# Antibody mutants against a Spy0128 family protein

The target is a Spy0128 family protein from *Streptococcus oralis*, possibly a single domain of it.

Target sequence: PAPTATSATLEFTKELTGRTLVDGEFQFELYKDGQKIDTKTNQGGKVTFNAINYDAEGEYTYTVKEVNAGATGITYDTEKTAVVKVTKDAATNALKATVEYPAGSVFTNSFKAPA

Starting antibody Fv, numbered sequentially along each chain: VH: DVQLQESGPSLVKPSQTLSLTCSVTGDSITRRAWSWIRKFPGNRLEYMGFVGKSGNTYYNPSLKSRISITRDTSKNQYYLDLNSVTTEDTATYYCANLDENYWGQGTLVTVSA VL: DIVLTQSPATLSVTPGNSVSLSCRASQSVLLSLHWYQQKSHESPRLLIKYAKILESGIPSRFSGSGSGTDFTLSINSVETEDFGMYFCQQDVELPFTFGGGTKLEIK

Co-folded model of the target and the binder:
């Protein structure tokens, strides 16, 4: 039988030091091939992008960037990479996706109140 | 210093293919996604599509199967082909990368019998 | 497609006065709303990115505000070089879209 599609969800943890993290206060962009394909905000300390469907084996690389909105006292983290590896089980023809985060899966900003 | 320059015919007849070239200097076209955007008479802007770093493309559904965006990495150029044009395709065409704020100066293409 | 509606279509102002231009989105674009100026025979010039961030080299008399669906570009003390077209643009989802524009002209 033909392989079925599989999917992966890219998820990062959002942390803020120096004060309490507020839902929705930071914005994150997902890039594929140099082009923005999804935008999300932090909710419950997580940034969860829309699920991505895959119908073929391969290695799919994504960049995630936090928008630097210049919020007072905030030092913003740097971009991260996610890699989705889609493999096929030779016996069952089933596709399976696994996600790796070579630069880590945590965006950490810091807050320091202006003097 | 990245620069983008559009080139191609300024006049195209209806039913023909509109073909434009964007020449990129100052960076390799394999390092970024590159877009085509057009501005109609009356100041309406339309995002047409892009070619990505891997050569994958996106096309605005409003253009359906009429649009093709390709590139030649050895010449550091990318191209727009728009098939079966009508007078409604008369516009100024820009090559661009919106994320980096790179724009060509634009080239007016008139579609007229 | 996300529709961006700009108002007014034309705004007449005497140099030295201040103005505000509106852009409303048909659905939330978060902060992914950018403002461009375009003068005759020129390419678009980015003024404000992410609703509020002034692009390098743009005079501080320009500022932006808003989020979600309702956005404003403000110009304090309009100068003669500010006359021209102004467009908002969203890049939260493809296809990216532009507003219909506001023409800023001398009163």

All structures and binding outcomes here are model predictions, not experimental findings.

## Heavy Ala33→Gly/Phe50→Tyr, light Tyr50→Asp

Heavy Ala33 and Phe50 rest against target Gly34 and Gln35, respectively. Light Tyr50 hydrogen-bonds to target Glu29 and packs against Val67. Do these changes weaken predicted binding?

Yes, greatly, and no reliable pose emerges. An aspartate facing target Glu29 could be repelled, though the other changes may contribute.

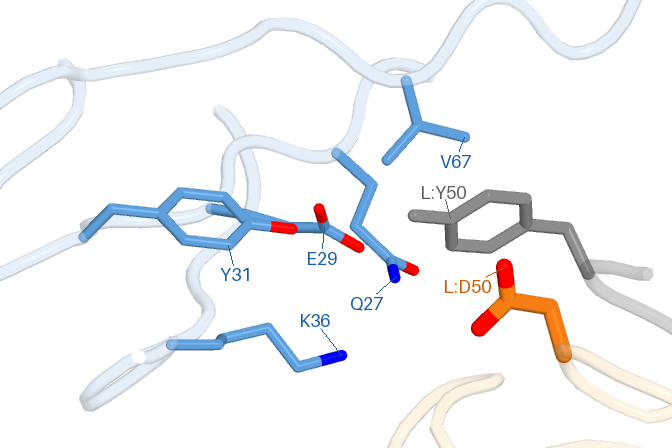
Light Tyr50→Asp near target Glu29 and Val67, with the old side chain gray, the new one orange and target residues blue. Throughout, dashed lines are the polar contacts of just the one model drawn; the text goes by what most predictions agree on, which may be fewer bonds.

## Heavy Phe50→Tyr/Asp99→Gly

Heavy Phe50 contacts target Gln35, while heavy Asp99, in CDR-H3, grazes target Tyr31 and Gly34. Before ordering this mutant, should we expect binding to suffer?

No, the prediction is essentially neutral, so the starting sequence remains the working design. Gly99 makes no lasting contact, and Tyr50 preserves the packing, suggesting that either ring serves.

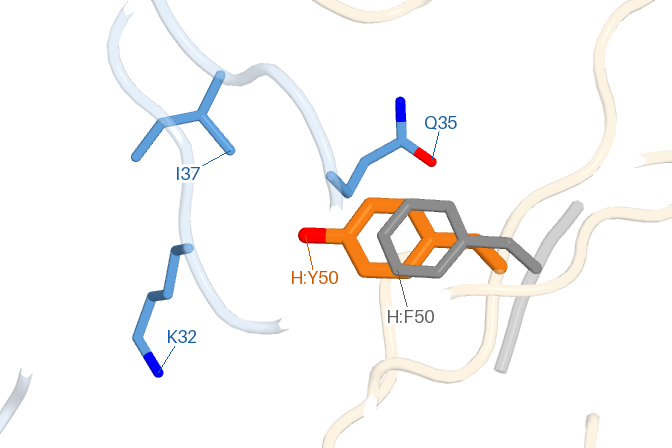
Heavy Phe50→Tyr beside target Gln35.

## Heavy Asp99→Ser/Asn101→Asp, light Ser32→Glu

Heavy Asp99 only brushes the target, and Asn101 has no stable contact. Light Ser32, in CDR-L1, hydrogen-bonds to target Gln27. Is this mutant predicted to bind worse?

Yes, worse. Light Glu32 keeps that bond and forms a salt bridge with target Lys36, but sits against the like-charged Glu29. Light Asp91 also loses its backbone hydrogen bond to Lys36. These costs may outweigh the new bridge.

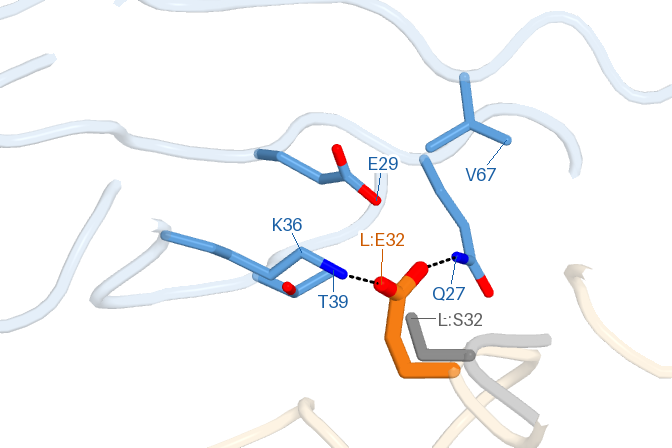
Light Ser32→Glu among target Gln27, Glu29 and Lys36.

## Heavy Ser54→His, light Ile53→Met/Val92→Ser

Heavy Ser54 hydrogen-bonds to target Asp33. Light Ile53 and Val92 pack against target Ala69 and Thr39, respectively. Does this combination lower predicted affinity?

Yes. Met53 additionally reaches target Asn68, but His54 loses the hydrogen bond and Ser92 hardly meets Thr39. The extra packing apparently cannot cover those losses.

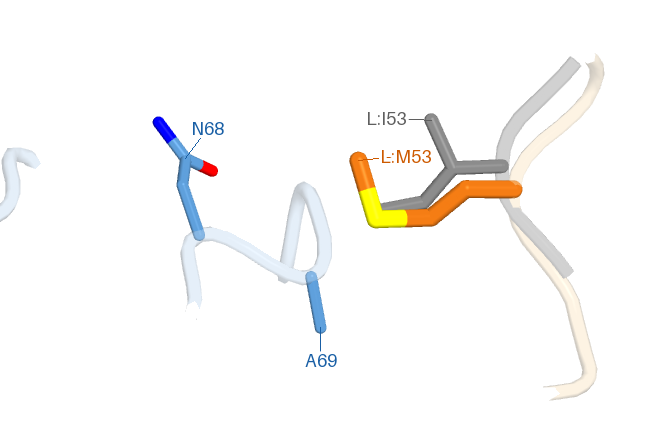
Light Ile53→Met beside target Asn68 and Ala69.

## Heavy Asp99→Ala, light Ser32→Glu

Heavy Asp99 skims target Tyr31 and Gly34, and light Ser32 bonds to target Gln27. Would ordering this pair cost us predicted affinity?

Yes, a great deal. Ala99 makes no lasting contact, and Glu32 again bridges to target Lys36 while crowding Glu29. The shared glutamate is the likely culprit, though the contacts do not explain the larger drop.

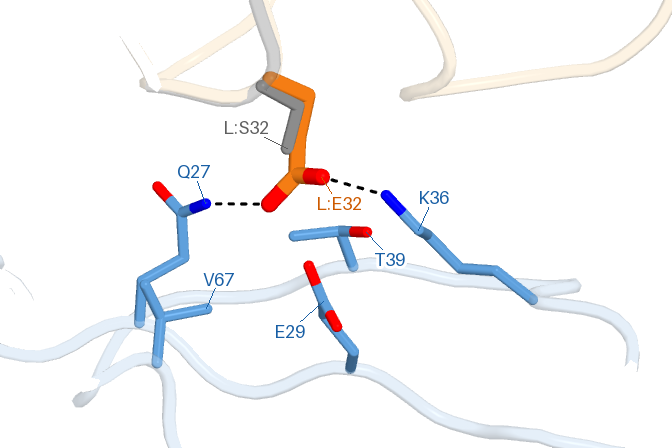
Light Ser32→Glu near target Glu29, Lys36 and Thr39.

## Heavy Asn56→Ser, light Phe96→Tyr

Heavy Asn56 hydrogen-bonds to target Asp33, and light Phe96, in CDR-L3, lies against target Gln35. Is this mutant expected to bind worse?

No, better, and it becomes the working design. Ser56 retains the bond to Asp33, while Tyr96 adds one to Gln35. A hydroxyl suits that polar amide and plausibly supplies the gain.

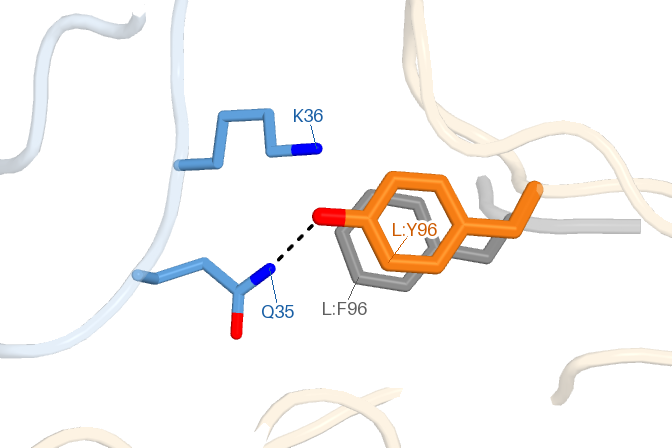
Light Phe96→Tyr beside target Gln35 and Lys36.

## Heavy Glu100→Arg, light Leu31→Ile

Heavy Glu100 has no consistent target contact. Light Leu31 makes a backbone hydrogen bond to target Gln27. Do these changes make a weaker predicted binder?

No, a stronger one, and both carry forward. Ile31 keeps the bond and also packs against Gln27, perhaps because its branched shape fits better. Arg100 makes no stable contact, though its charge could matter indirectly.

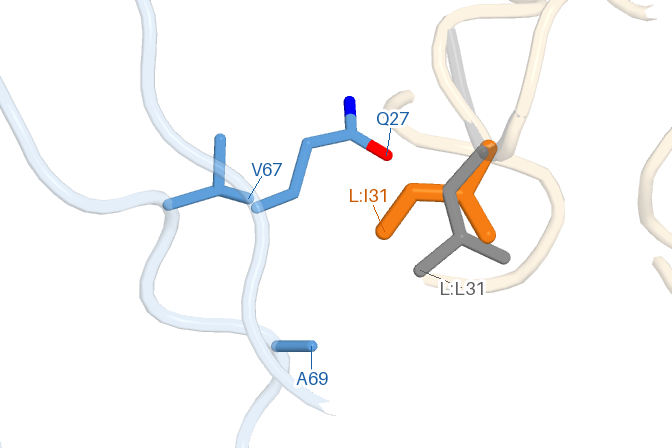
Light Leu31→Ile near target Gln27, Val67 and Ala69.

## Heavy Ala33→Gln, light Tyr96→Gln

Heavy Ala33 nestles against target Gly34 and Gln35. Light Tyr96 packs against Gln35 and hydrogen-bonds to it and to the backbone of target Lys36. Before we order, does the model expect harm?

Yes, severe harm, with no dependable pose. Glutamine may be too bulky for the alanine's space, and at light 96 it lacks the ring that positions the hydroxyl.

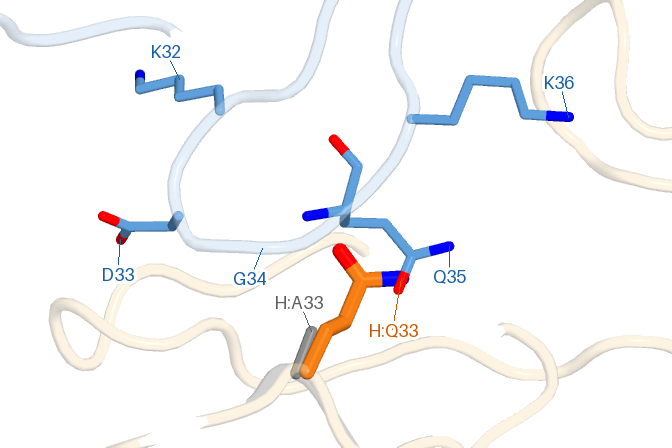
Heavy Ala33→Gln, overlaid on the working design's pose, near target Gly34 and Gln35.

## Heavy Tyr58→Gly/Asp99→Glu, light Lys52→Ser

Heavy Asp99 just grazes target Tyr31. Neither heavy Tyr58 nor light Lys52 holds a contact. Will this mutant bind worse in the prediction?

No, better, and all three changes join the working design. Glu99 packs against Tyr31 and forms a salt bridge with target Lys65, probably thanks to its extra methylene. Heavy Lys53 also gains a backbone hydrogen bond to target Asp33.

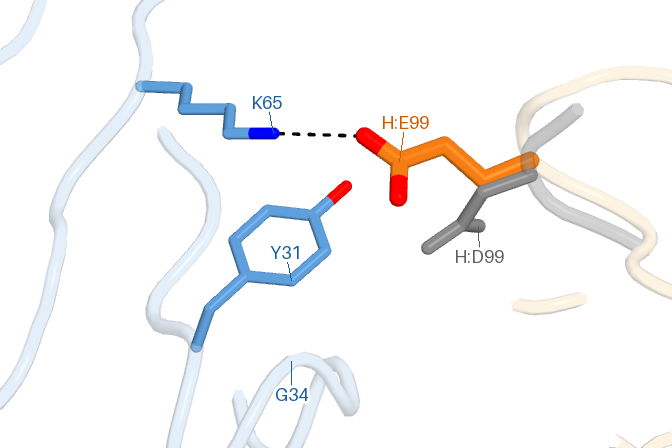
Heavy Asp99→Glu with target Tyr31 and Lys65.

## Heavy Lys53→Arg, light Tyr50→His/Leu94→Phe

Heavy Lys53 grips target Asp33 through backbone hydrogen bonds and packs against Asp33 and Gly34. Light Tyr50 engages target Glu29 and Val67, while Leu94 skims Gln35 and Lys36. Is predicted binding weakened?

Yes, sharply. Heavy Arg53 and Ser54 each give up a backbone bond to Asp33. His50 still bonds to Glu29 but stops packing against it, and Phe94 loses touch. Several small losses may be adding up.

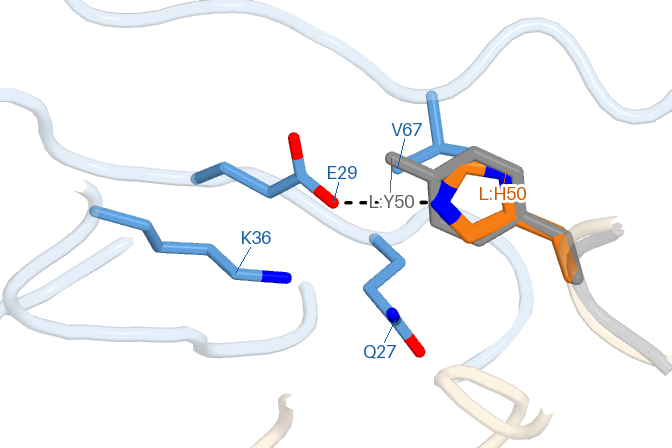
Light Tyr50→His near target Glu29 and Val67.

## Heavy Ser54→Asp, light Tyr50→Leu

Heavy Ser54, in CDR-H2, hydrogen-bonds to target Asp33, as light Tyr50, in CDR-L2, does to target Glu29. Should we expect a penalty if we order this pair?

Yes, a large one. Asp54 replaces hydrogen bonding with a like charge beside Asp33, and Leu50 retains only the packing on target Val67. Both target carboxylates lose a hydroxyl partner, which probably explains the fall.

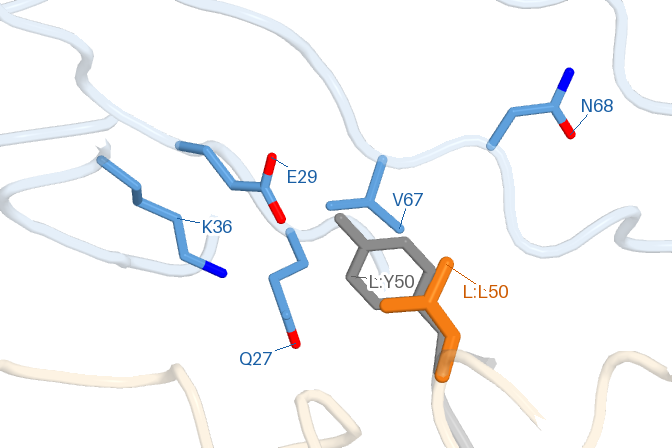
Light Tyr50→Leu near target Glu29 and Val67.

## Heavy Ser56→Arg/Glu99→Gly, light Asp91→Leu

Heavy Ser56 bonds to target Asp33. Heavy Glu99 and light Asp91 form salt bridges with target Lys65 and Lys36, respectively. Is the mutant predicted to bind worse?

Yes, far worse, and the model cannot place it confidently. Removing both acids likely leaves those lysines unpaired, and Arg56 may also be too large.

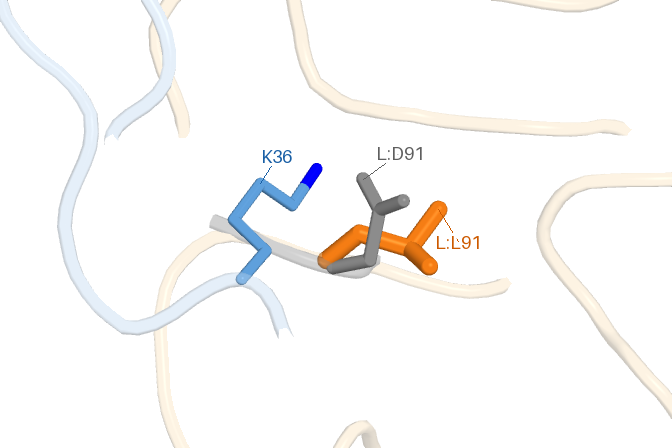
Light Asp91→Leu, overlaid on the working design's pose, beside target Lys36.

## Heavy Gly52→Lys, light Asp91→Met

Heavy Gly52 lightly touches target Asp33, and light Asp91 pairs with target Lys36. Do these changes reduce computed affinity?

Yes, drastically, and the pose is uncertain. Methionine cannot form the salt bridge. Lysine might complement Asp33 in charge, but may not fit where glycine sits.

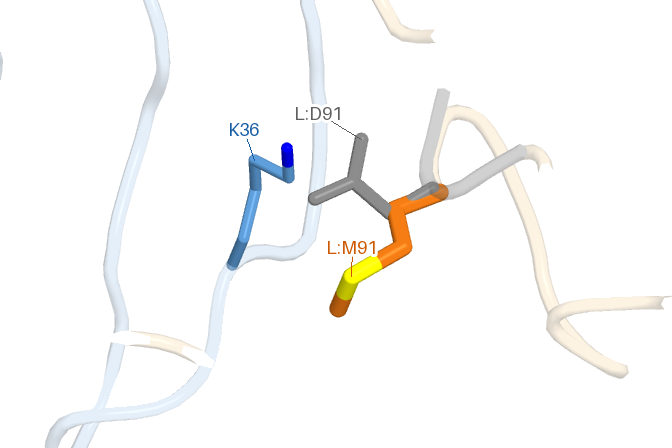
Light Asp91→Met, overlaid on the working design's pose, next to target Lys36.

## Heavy Glu99→Ala, light Tyr96→Phe

Heavy Glu99 engages target Tyr31 and Lys65, and light Tyr96 bonds to target Gln35. Before this goes on the order sheet, is it predicted to hurt?

Yes, binding is expected to suffer. Ala99 loses both contacts, and Phe96 only brushes Gln35 and Lys36. This supports the proposed roles of the glutamate and the hydroxyl without separating them.

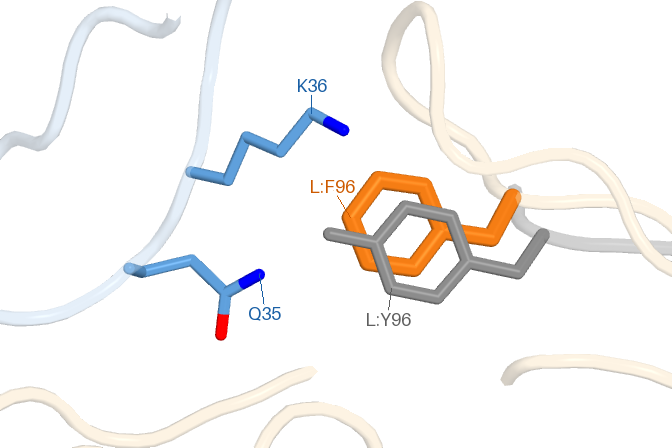
Light Tyr96→Phe near target Gln35 and Lys36.

## Light Leu30→Glu/Asp91→Ala

Light Leu30 covers target Gln27, Thr39 and Thr41, and light Asp91 bridges to target Lys36. Will the modelled mutant bind worse?

Yes, much worse. Glu30 makes only glancing contact, suggesting that this strand surface prefers a nonpolar partner. Ala91 keeps a backbone hydrogen bond to Lys36 but loses the packing and salt bridge.

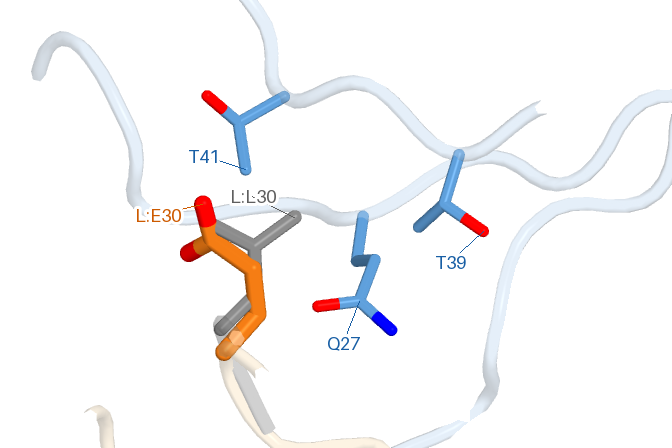
Light Leu30→Glu over target Gln27, Thr39 and Thr41.

## Heavy Lys53→Val, light Tyr96→Thr

Heavy Lys53 lies along the target's Asp33–Gly34 loop, and light Tyr96 bonds to neighboring Gln35. Does this pair weaken predicted binding?

Yes. Val53 loses the packing on Gly34 and a backbone bond to Asp33. Thr96 has a hydroxyl but makes no stable contact, presumably because it is too short.

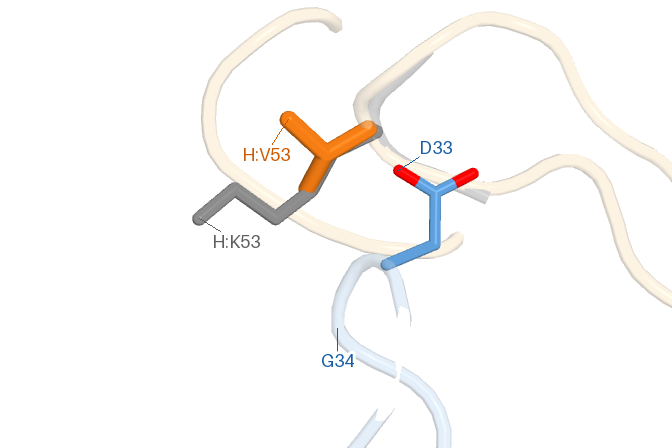
Heavy Lys53→Val beside target Asp33 and Gly34.

## Heavy Ser54→Glu, light Asp91→Lys

Heavy Ser54 bonds to target Asp33, and light Asp91 pairs with target Lys36. If we order this mutant, should we expect a loss?

Yes, predicted binding falls. Glu54 puts a like charge near Asp33, and Lys91 keeps only the backbone bond to Lys36. Heavy Glu99 also trades its bridge with target Lys65 for a hydrogen bond to Tyr31. The contacts do not explain why the drop is milder than for other mutants at light 91.

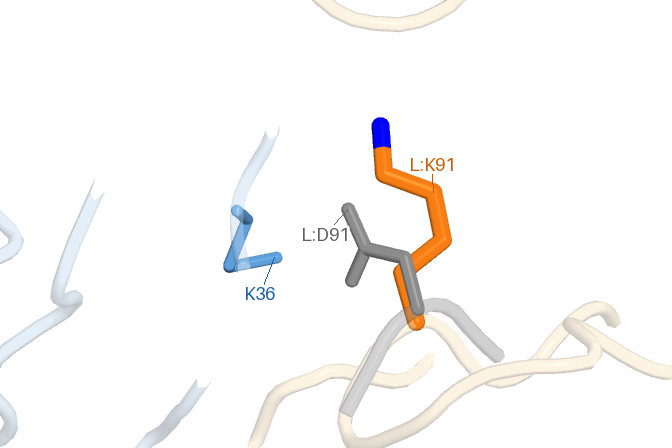
Light Asp91→Lys beside target Lys36.

## What this target wants

The best design carries heavy Asn56→Ser/Tyr58→Gly/Asp99→Glu/Glu100→Arg and light Leu31→Ile/Lys52→Ser/Phe96→Tyr. It has a confidently modelled interface and is predicted to bind far better than the start.

Final sequence: VH: DVQLQESGPSLVKPSQTLSLTCSVTGDSITRRAWSWIRKFPGNRLEYMGFVGKSGSTGYNPSLKSRISITRDTSKNQYYLDLNSVTTEDTATYYCANLERNYWGQGTLVTVSA VL: DIVLTQSPATLSVTPGNSVSLSCRASQSVLISLHWYQQKSHESPRLLIKYASILESGIPSRFSGSGSGTDFTLSINSVETEDFGMYFCQQDVELPYTFGGGTKLEIK

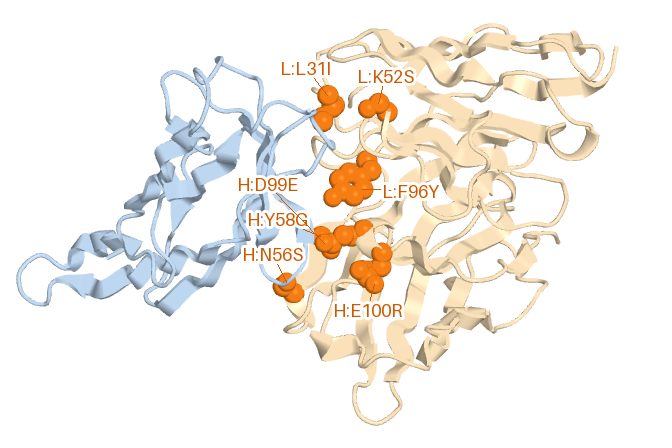
The final complex, with the target pale blue, the antibody pale orange and changed side chains as orange spheres.

Because every mutant combines changes, individual preferences are inferences. The predictions favor acids that reach the target's lysines: light Asp91 for Lys36 and heavy Glu99 for Lys65. They also favor hydroxyl partners: heavy Ser54 and Ser56 for target Asp33, light Ser32 for Gln27, light Tyr50 for Glu29 and light Tyr96 for Gln35.

Along the target's Asp33–Gln35 stretch, the favored heavy residues are Lys53, an aromatic ring at 50, and the small Ala33 and Gly52. Nonpolar light Leu30, Ile31 and Val92 suit the strand surface around target Gln27, Thr39 and Thr41.

The predictions argue against placing acids beside target Glu29 or Asp33, removing the acid at light 91, replacing either contacting light tyrosine, or adding bulk at heavy 33 and 52.